Side-chain changes in a minibinder for a TPM domain-containing protein

The starting design is a 68-residue minibinder that lays its first strand alongside a strand of its target, a TPM domain-containing protein from Cytophagales. All structures and effects on binding described here are computed predictions, not measurements.

Target sequence: MNNLKHILLLTLLLIAGYNAKSQHDNQQTNPDIPEIKSYVNDYADILTEKEEGQLTVLLRSLEDSIGSQLVILSIDSLSGHTIKEFSLQIASIAKIGRANYDDGILITFARYDRQVRIEVGYGLEQIIRDEIAKKIIDSTMIPEFRNGDFYAGLRKGSEEIIHLICSNPELVGKR

Starting binder sequence: MKKLEGNNGVKWIEIEADSEEEAEEAAKEIAKEYLESLPPDEQDQEVEVTIQKYEDGIAYFIIAPTDR

In silico complex, binder last:
């Protein structure tokens, strides 16, 4: 009659509650998509006002000279998304770059995940291939990030990207 | 903006260790945990764990997909 252990009933309830509640609430409806408002979108608060202004001038110079758009996004946390998935969503929604040229670039920096990615539009792939973007991250940006100099890492990475594009203007928009 | 195929996302780590070999072992465990935290369709990818330097008892590693 009362030989059934209390522990067995609690275990079944935990399994059912975990599967139904956790998957529904967290996975379907919780993409944290920050708004892209400018060239520099420092949601992680890793830049001073002066540093943000200096980066903005640098990034605007690419658009003024070539027309391509380079945007920086910093966030605290990826919140369970991969940086690839997150960056793709941002780039798609924000429509970075010119429609006829596909020449947008997004640098995504996730502060507490310690991750960075460069999303490159198709119109720039002949200039900035994936292995080149990875080398800029590994050799130029990450050493500065390790030192806690987020501005220097973002600035130097952006300067290399801008140099590559400005040195190959005839390849912009070529696929 | 159309997505360029490939994966240049990089995670950096720093490991305090008495030797480079000790740090390398710890970094492999961190990389395994990182892979296990990814969505299931990304867990089959290979990652490279690369020592960038070992200095003053600290090893500086990166973890990056090798998806090629």
């Amino acid at each position: 009659m009362n030989n059934l252990k209390h522990i067995l009933l609690l275990t079944l309830l935990l399994i059912a509650g975990y599967n139904a509640k956790s998957q529904h609430d967290n996975q379907q409806t919780n993409p944290d998509i920050p708004e892209i408002k400018s060239y520099v979108n420092d949601y992680a608060d890793i830049l001073t006002e002066k540093e943000e202004g200096q980066l903005t001038v640098l990034l605007r110079s690419l658009e003024d000279s070539i027309g391509s758009q380079l945007v920086i996004l910093s966030i605290d946390s990826l919140s369970g998304h991969t940086i690839k998935e997150f960056s793709l969503q941002i780039a798609s929604i924000a429509k970075i770059g010119r429609a006829n040229y596909d020449d947008g670039i997004l640098i995504t920096f996730a502060r507490y995940d310690r991750q960075v990615r460069i999303e490159v539009g198709y119109g720039l792939e002949q200039i900035i291939r994936d292995e080149i973007a990875k080398k800029i991250i590994d050799s130029t940006m990450i050493p500065e990030f390790r030192n806690g100099d987020f501005y220097a890492g973002l600035r130097k990475g952006s300067e290399e990207i801008i140099h590559l594009i400005c040195s190959n203007p005839e390849l912009v928009g070529k696929r | 903006m159309k997505k360029l195929e490939g994966n240049n996302g990089v995670k950096w780590i720093e490991i305090e260790a008495d030797s480079e070999e000790e740090a390398e072992e710890a970094a492999k465990e961190i990389a395994k945990e990182y892979l296990e935290s990814l969505p299931p369709d990304e867990q089959d990818q290979e990652v490279e764990v690369t020592i960038q330097k070992y200095e003053d008892g600290i090893a500086y590693f990166i973890i990056a997909p090798t998806d090629r």

Residues belong to the binder unless marked as the target's. V10 and W12 pair through their backbones with target V116 and R114, while their side chains rest against a helical surface that includes target I137, I142 and F145. E14 forms salt bridges with target R114 and R146, and Q52 and Y60 also meet the latter arginine. The binder's N-terminal loop runs past target Y122, and another loop covers target T82. Each step modifies the best design so far, initially this one.

Step 1. Predicted binding is examined for the N7L, A64S variant, and the result is a loss relative to the starting design. N7 hydrogen-bonds to target R117, which a leucine side chain cannot do, while A64 only grazes target K134. Losing the amide is a plausible cause, but the variant cannot be placed reliably and the changes are not separated.

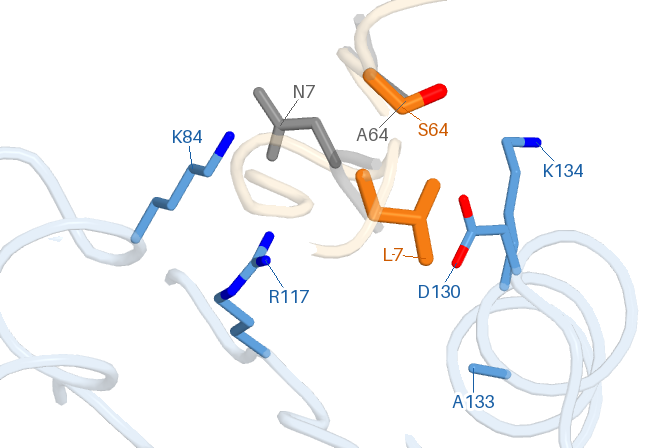
N7L and A64S near target R117, D130 and K134, with old side chains gray, new ones orange and target residues blue. These views use one predicted model apiece and draw its polar contacts as dashes; the discussion ignores those that don't recur across predictions.

Step 2. With G9S and K11M, the binder's predicted hold on the target tightens greatly. Glycine has only marginal contact with target R117, whereas serine lies against it and forms a hydrogen bond. Methionine preserves the packing on target Q115, shedding lysine's charge and its hydrogen bond to the target D113 backbone. Both the new bond and the lower positive charge beside an arginine-rich strand may help. Both changes are carried forward.

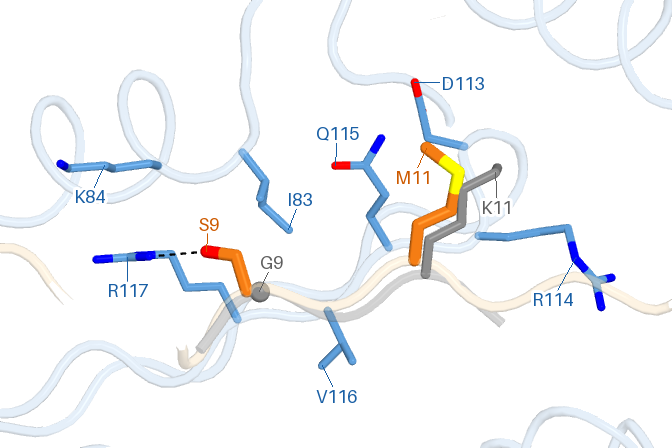
G9S and K11M with target D113, Q115 and R117.

Step 3. Modeling suggests that K2A, N7K, N8S and E14K, versus the best design so far, loosen binding sharply. Beforehand, K2 rests on target Y122, N7 skims target D130, N8 bonds to the target I118 backbone, and E14 pairs with target R114 and R146. No dependable arrangement emerges afterward. A lysine at position 14 would face those arginines, making repulsion a likely contributor.

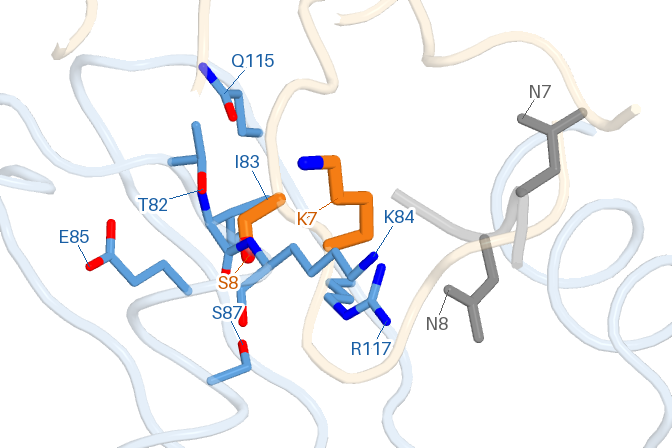
N8S and N7K, overlaid on the earlier design's pose, with target K84, Q115 and R117.

Step 4. For W12E, the computed result is a large loss of binding. Tryptophan spreads across target F109, V116, I142 and F145 and lies against target R114 and R146. Although glutamate complements the arginines in charge, the variant finds no convincing position, suggesting that this site needs a broad nonpolar surface.

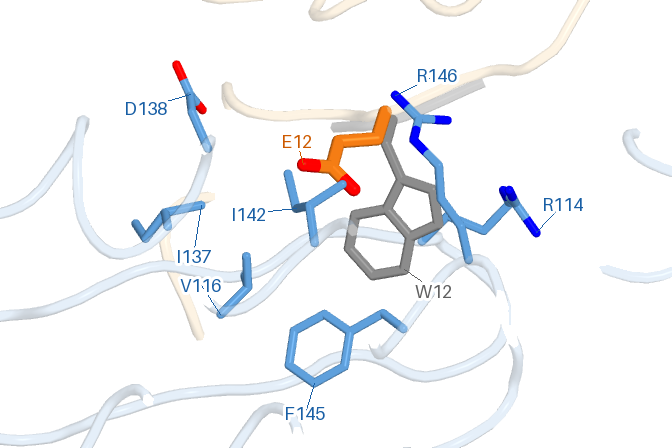
W12E, overlaid on the earlier design's pose, with target V116, I142, F145 and R146.

Step 5. With Y60W, the modeled hold loosens greatly. Tyrosine, on the third strand, leans against target R146. Tryptophan can also stack with arginine, but its larger ring system may not fit here; the variant's placement is too uncertain to confirm this.

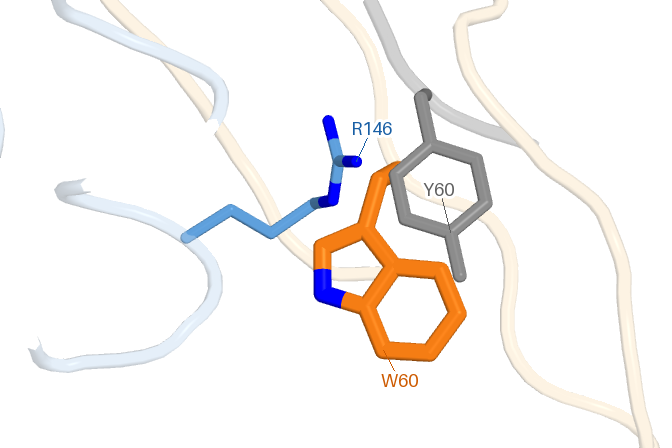
Y60W beside target R146.

Step 6. The prediction for V10F is much looser binding than in the best design so far. Valine sits on target I137 and I142 while its backbone pairs with target V116. Phenylalanine leaves the complex poorly defined, perhaps because its ring cannot occupy that space without pushing the paired strands apart.

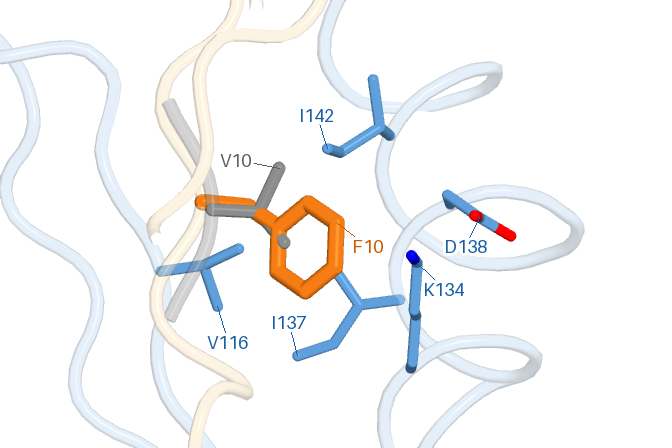
V10F with target V116, I137 and I142.

Step 7. Binding is examined for the V10K, W12F variant, and the result is a large predicted loss. Lysine would bring charge to the nonpolar target I137 and I142, and phenylalanine would cover less of the patch that tryptophan fills. The binder has no reliable placement, and either change could be responsible.

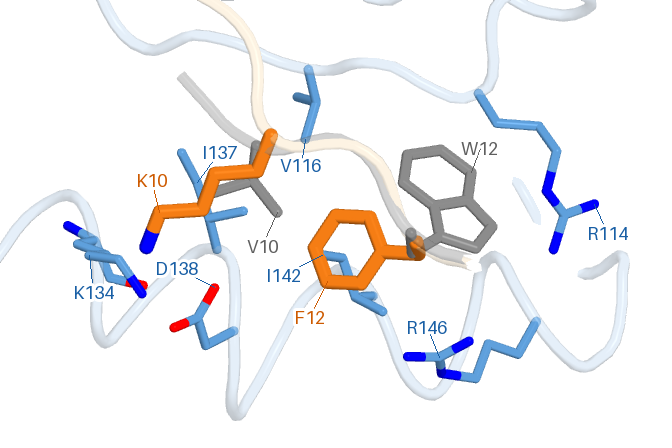
V10K and W12F, overlaid on the earlier design's pose, with target V116, I137 and I142.

Step 8. With I13L, Y34L, Q45V and A64V, the expected hold loosens considerably. L13 lacks isoleucine's backbone hydrogen bond to target R146. Positions 34 and 45 lose faint contacts with target Q115 and T82, while V64 settles against target K134. Meanwhile W12 loses its packing on target V116, and E14 its salt bridge to target R114. Leucine favors strands less than isoleucine does and may unsettle these neighbors, though its effect is not isolated.

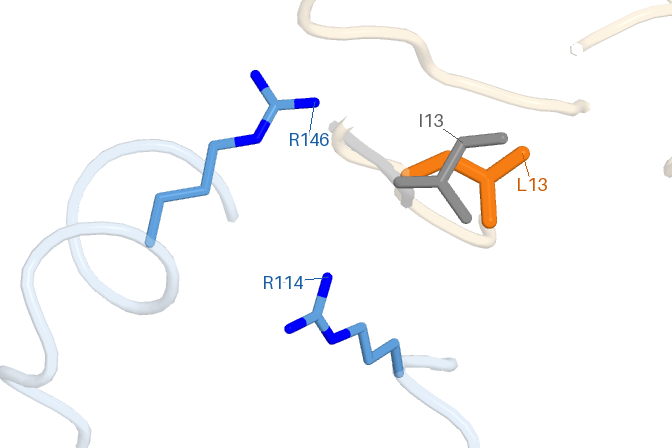
I13L with target R114 and R146.

Step 9. The modeled complex suggests that N8L and I13W loosen binding. L8 packs against target I118 and D130 and bonds backbone to backbone with the former, replacing asparagine's side-chain hydrogen bond. W13 keeps the backbone bond to target R146 and reaches target T11 and I15. These contacts do not readily explain the decline, although a nonpolar side chain against an aspartate may be costly.

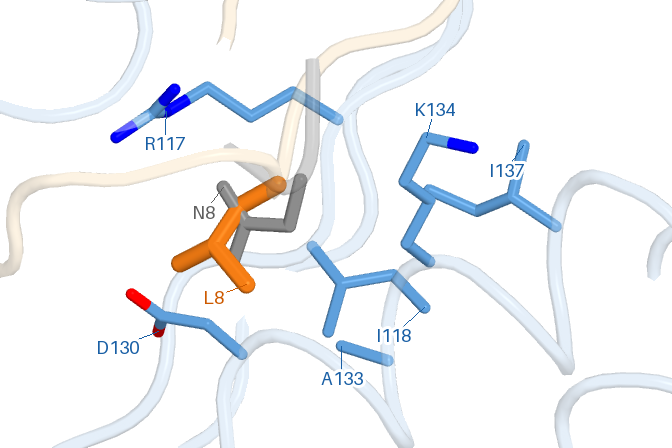
N8L with target I118, D130 and A133.

Step 10. For the K2A, L4R, N8S, F61V variant, the result is a gain in predicted binding. Where L4 touched target Y122, R4 forms a salt bridge with target D130 and backbone hydrogen bonds to target R117 and E119. S8 retains hydrogen bonding to target I118 and extends it to target R117. A2 stays on target Y122 and adds a backbone bond to target D102; V61 keeps the backbone bond to target R146. The richer polar network may account for the gain, and all four changes are carried forward. Since K2A and N8S are tolerated here, suspicion in step 3 falls more on N7K and E14K.

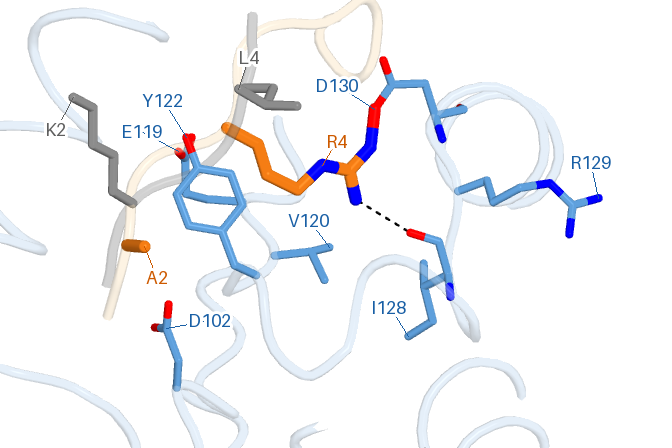
L4R and K2A with target D102, E119, Y122 and D130.

Step 11. With L38A, Q52Y, V61I and I62L, the computed hold loosens greatly. A38 no longer reaches target T82. Y52 still bonds to target R146 but lacks glutamine's link to the target D138 backbone, and I61 loses contact with target R146. L62 adds target I142 to the existing packing on target D138. The binder shifts and W12 gives up a backbone bond to target R114, suggesting that the disturbance spreads to the first strand.

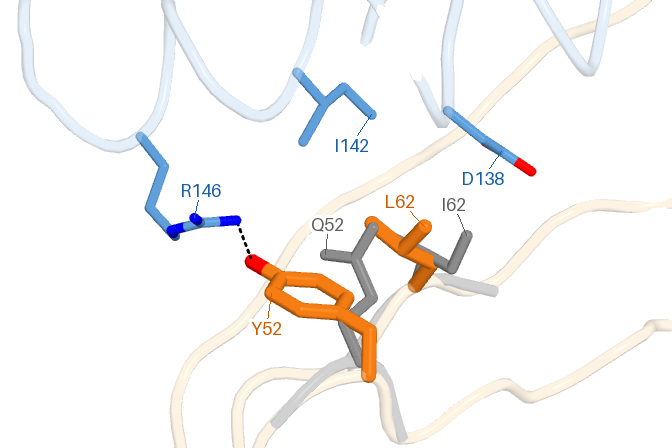
I62L and Q52Y with target D138, I142 and R146, the old binder overlaid on the new pose.

Step 12. The modeled complex suggests that R4S and I62L leave binding about the same. Serine merely brushes target D130, without arginine's salt bridge, while L62 again adds contact with target I142. Either both changes matter little or their effects cancel. Neither is kept.

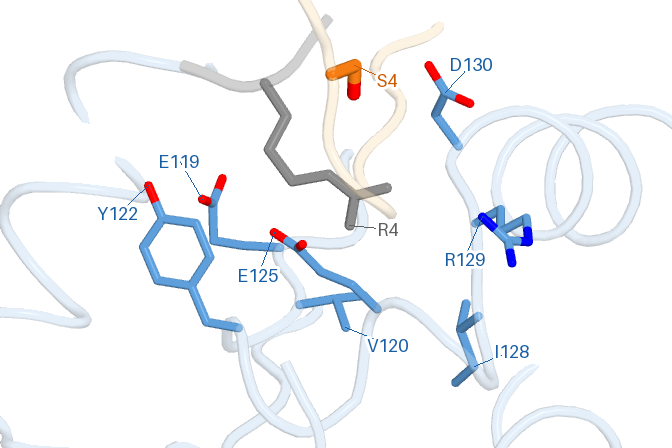
R4S with target E119, V120 and D130.

Step 13. Predicted binding is examined for M11Q, W12D, E42Y and I62E together, and the result is a large loss. M11 and E42 had rested on target Q115 and T82, and the new contacts cannot be assigned with confidence. An acid replacing W12 echoes step 4 and may suffice to explain the loss. Replacing I62 with glutamate would also set like charges together at target D138.

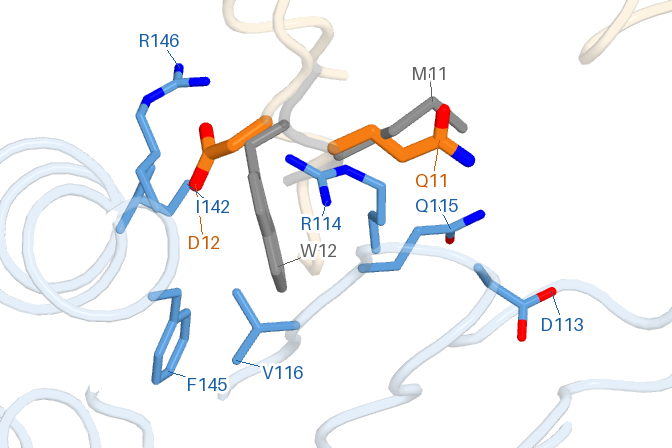
W12D and M11Q, overlaid on the earlier design's pose, with target Q115, I142 and F145.

Step 14. With E14A and Q52E, the predicted hold loosens sharply. Alanine removes the salt bridges to target R114 and R146. Glutamate at position 52 could still attract target R146, but cannot donate glutamine's hydrogen bond to the target D138 backbone. No well-defined complex results, so an acid there apparently cannot stand in for the original pair.

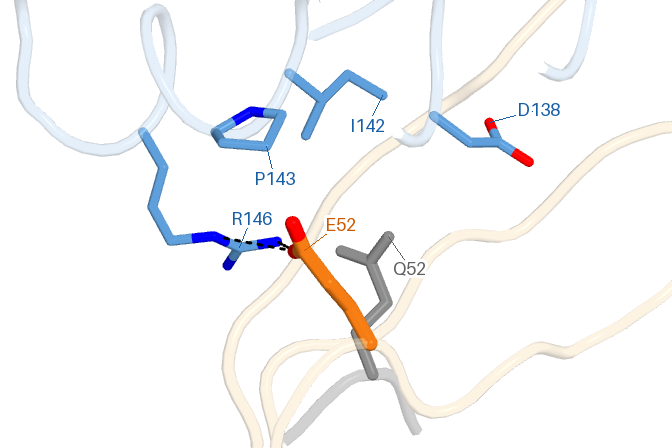
Q52E with target D138, I142 and R146.

Step 15. The modeled complex suggests that P65F, versus the best design so far, tightens binding greatly. Neither proline nor phenylalanine makes lasting contact with the target, so the effect appears indirect. Proline lacks a backbone NH and fits poorly in strands, and replacing it may let the third strand settle differently. The binder shifts: N7 gains packing on target R117 and hydrogen bonds with target I118 and D130, while M1 withdraws from target I96, G104 and E119. The change is carried forward.

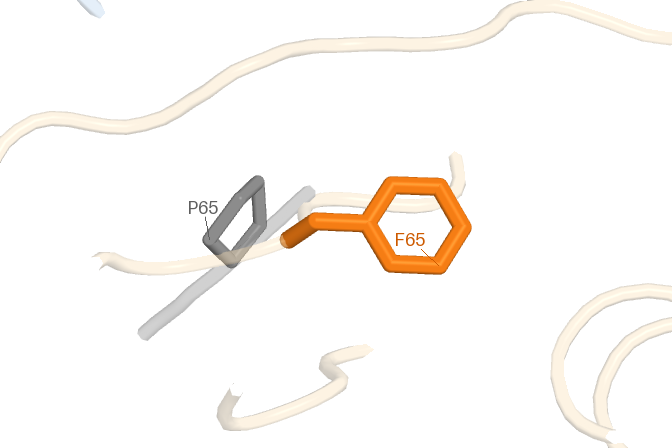
P65F, the old binder overlaid on the new pose, with no target residue near enough to draw.

Step 16. For S9E, the result is a large loss in computed binding. Glutamate replaces serine's hydrogen bond to target R117 with a salt bridge and also reaches target I83 and K84. However, the binder moves, D67 loses its own salt bridge to target R117, and N7 loses its bond to target I118. The longer, charged side chain may compete for an arginine that is already engaged.

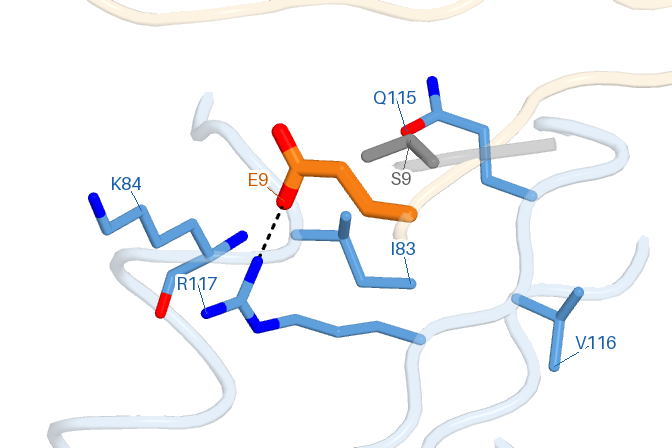
S9E with target I83, K84 and R117.

Step 17. With E14M and Q45T, the modeled hold loosens. Methionine only skims target R146, where glutamate had paired with both it and target R114, and T45 drops a marginal contact with target T82. The binder also shifts. The missing charge is the likelier cause, consistent with steps 3 and 14.

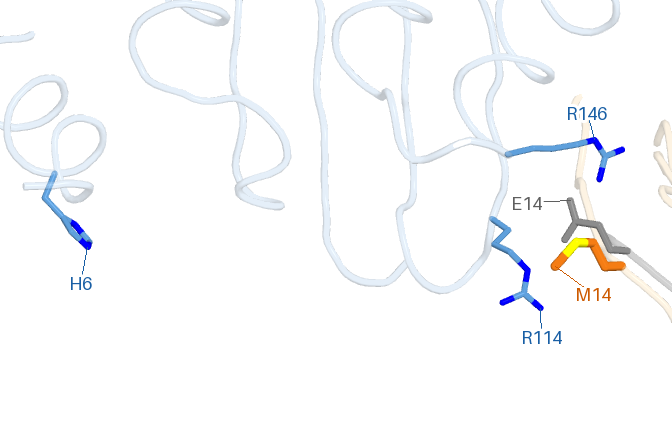
E14M with target H6, R114 and R146.

Step 18. Modeling suggests that N7E, M11P, E14A and P39G loosen binding greatly. The variant's position is unresolved, leaving several possible causes. E7 would put an acid where asparagine bonds with target I118 and D130, proline could distort the strand where methionine lies on target Q115, and alanine cannot pair with target R114 or R146. P39 has only a glancing contact with target G80 to lose.

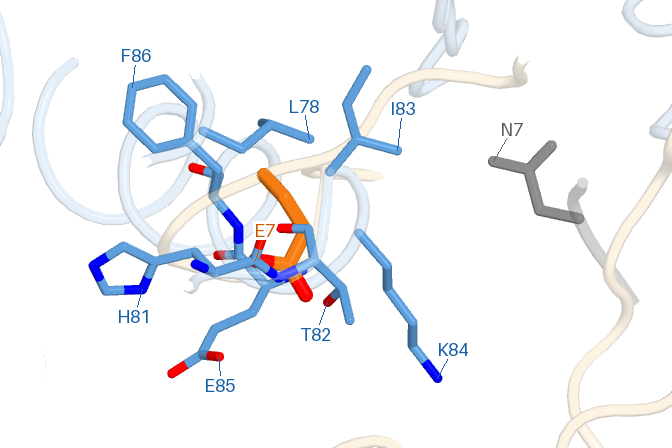
N7E, overlaid on the earlier design's pose, with target T82, K84 and E85.

The best design overall comes from step 15 and carries K2A, L4R, N8S, G9S, K11M, F61V and P65F. Its interface is modeled with confidence, and it is predicted to bind far better than the starting design.

Final binder sequence: MAKREGNSSVMWIEIEADSEEEAEEAAKEIAKEYLESLPPDEQDQEVEVTIQKYEDGIAYVIIAFTDR

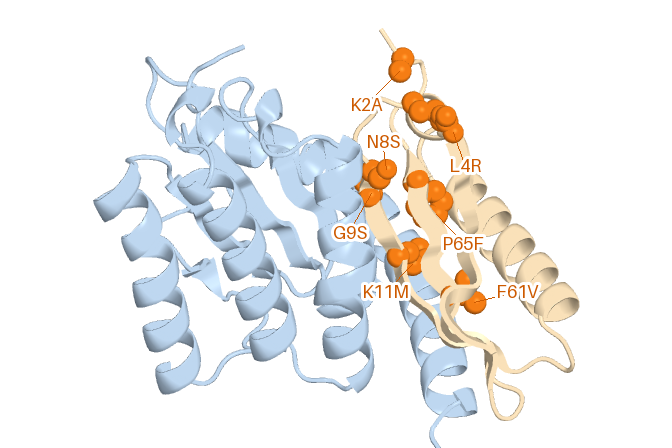
The whole final complex, with the target pale blue, the binder pale orange and side chains that differ from the start as orange spheres.

The predictions favor a binder strand paired with target R114 and V116, carrying a compact nonpolar valine at position 10 and a tryptophan at position 12 to cover target F109, I142 and F145. Around target R146, they favor an acid at position 14, glutamine at 52 and tyrosine at 60, although only the last is tested alone. Near target R117, they favor small, neutral hydrogen-bonding residues at positions 7 to 9, with methionine at 11 on target Q115; that evidence comes mostly from combined changes. Away from the contact surface, phenylalanine is preferred to proline at position 65. Positions 4 and 62 appear to allow some variation.

The predictions argue against acids at positions 9 and 12, extra bulk at 10 and 60, and loss of the negative charge at 14. An added contact or salt bridge is not expected to help if it displaces the interactions that hold the first strand against the target.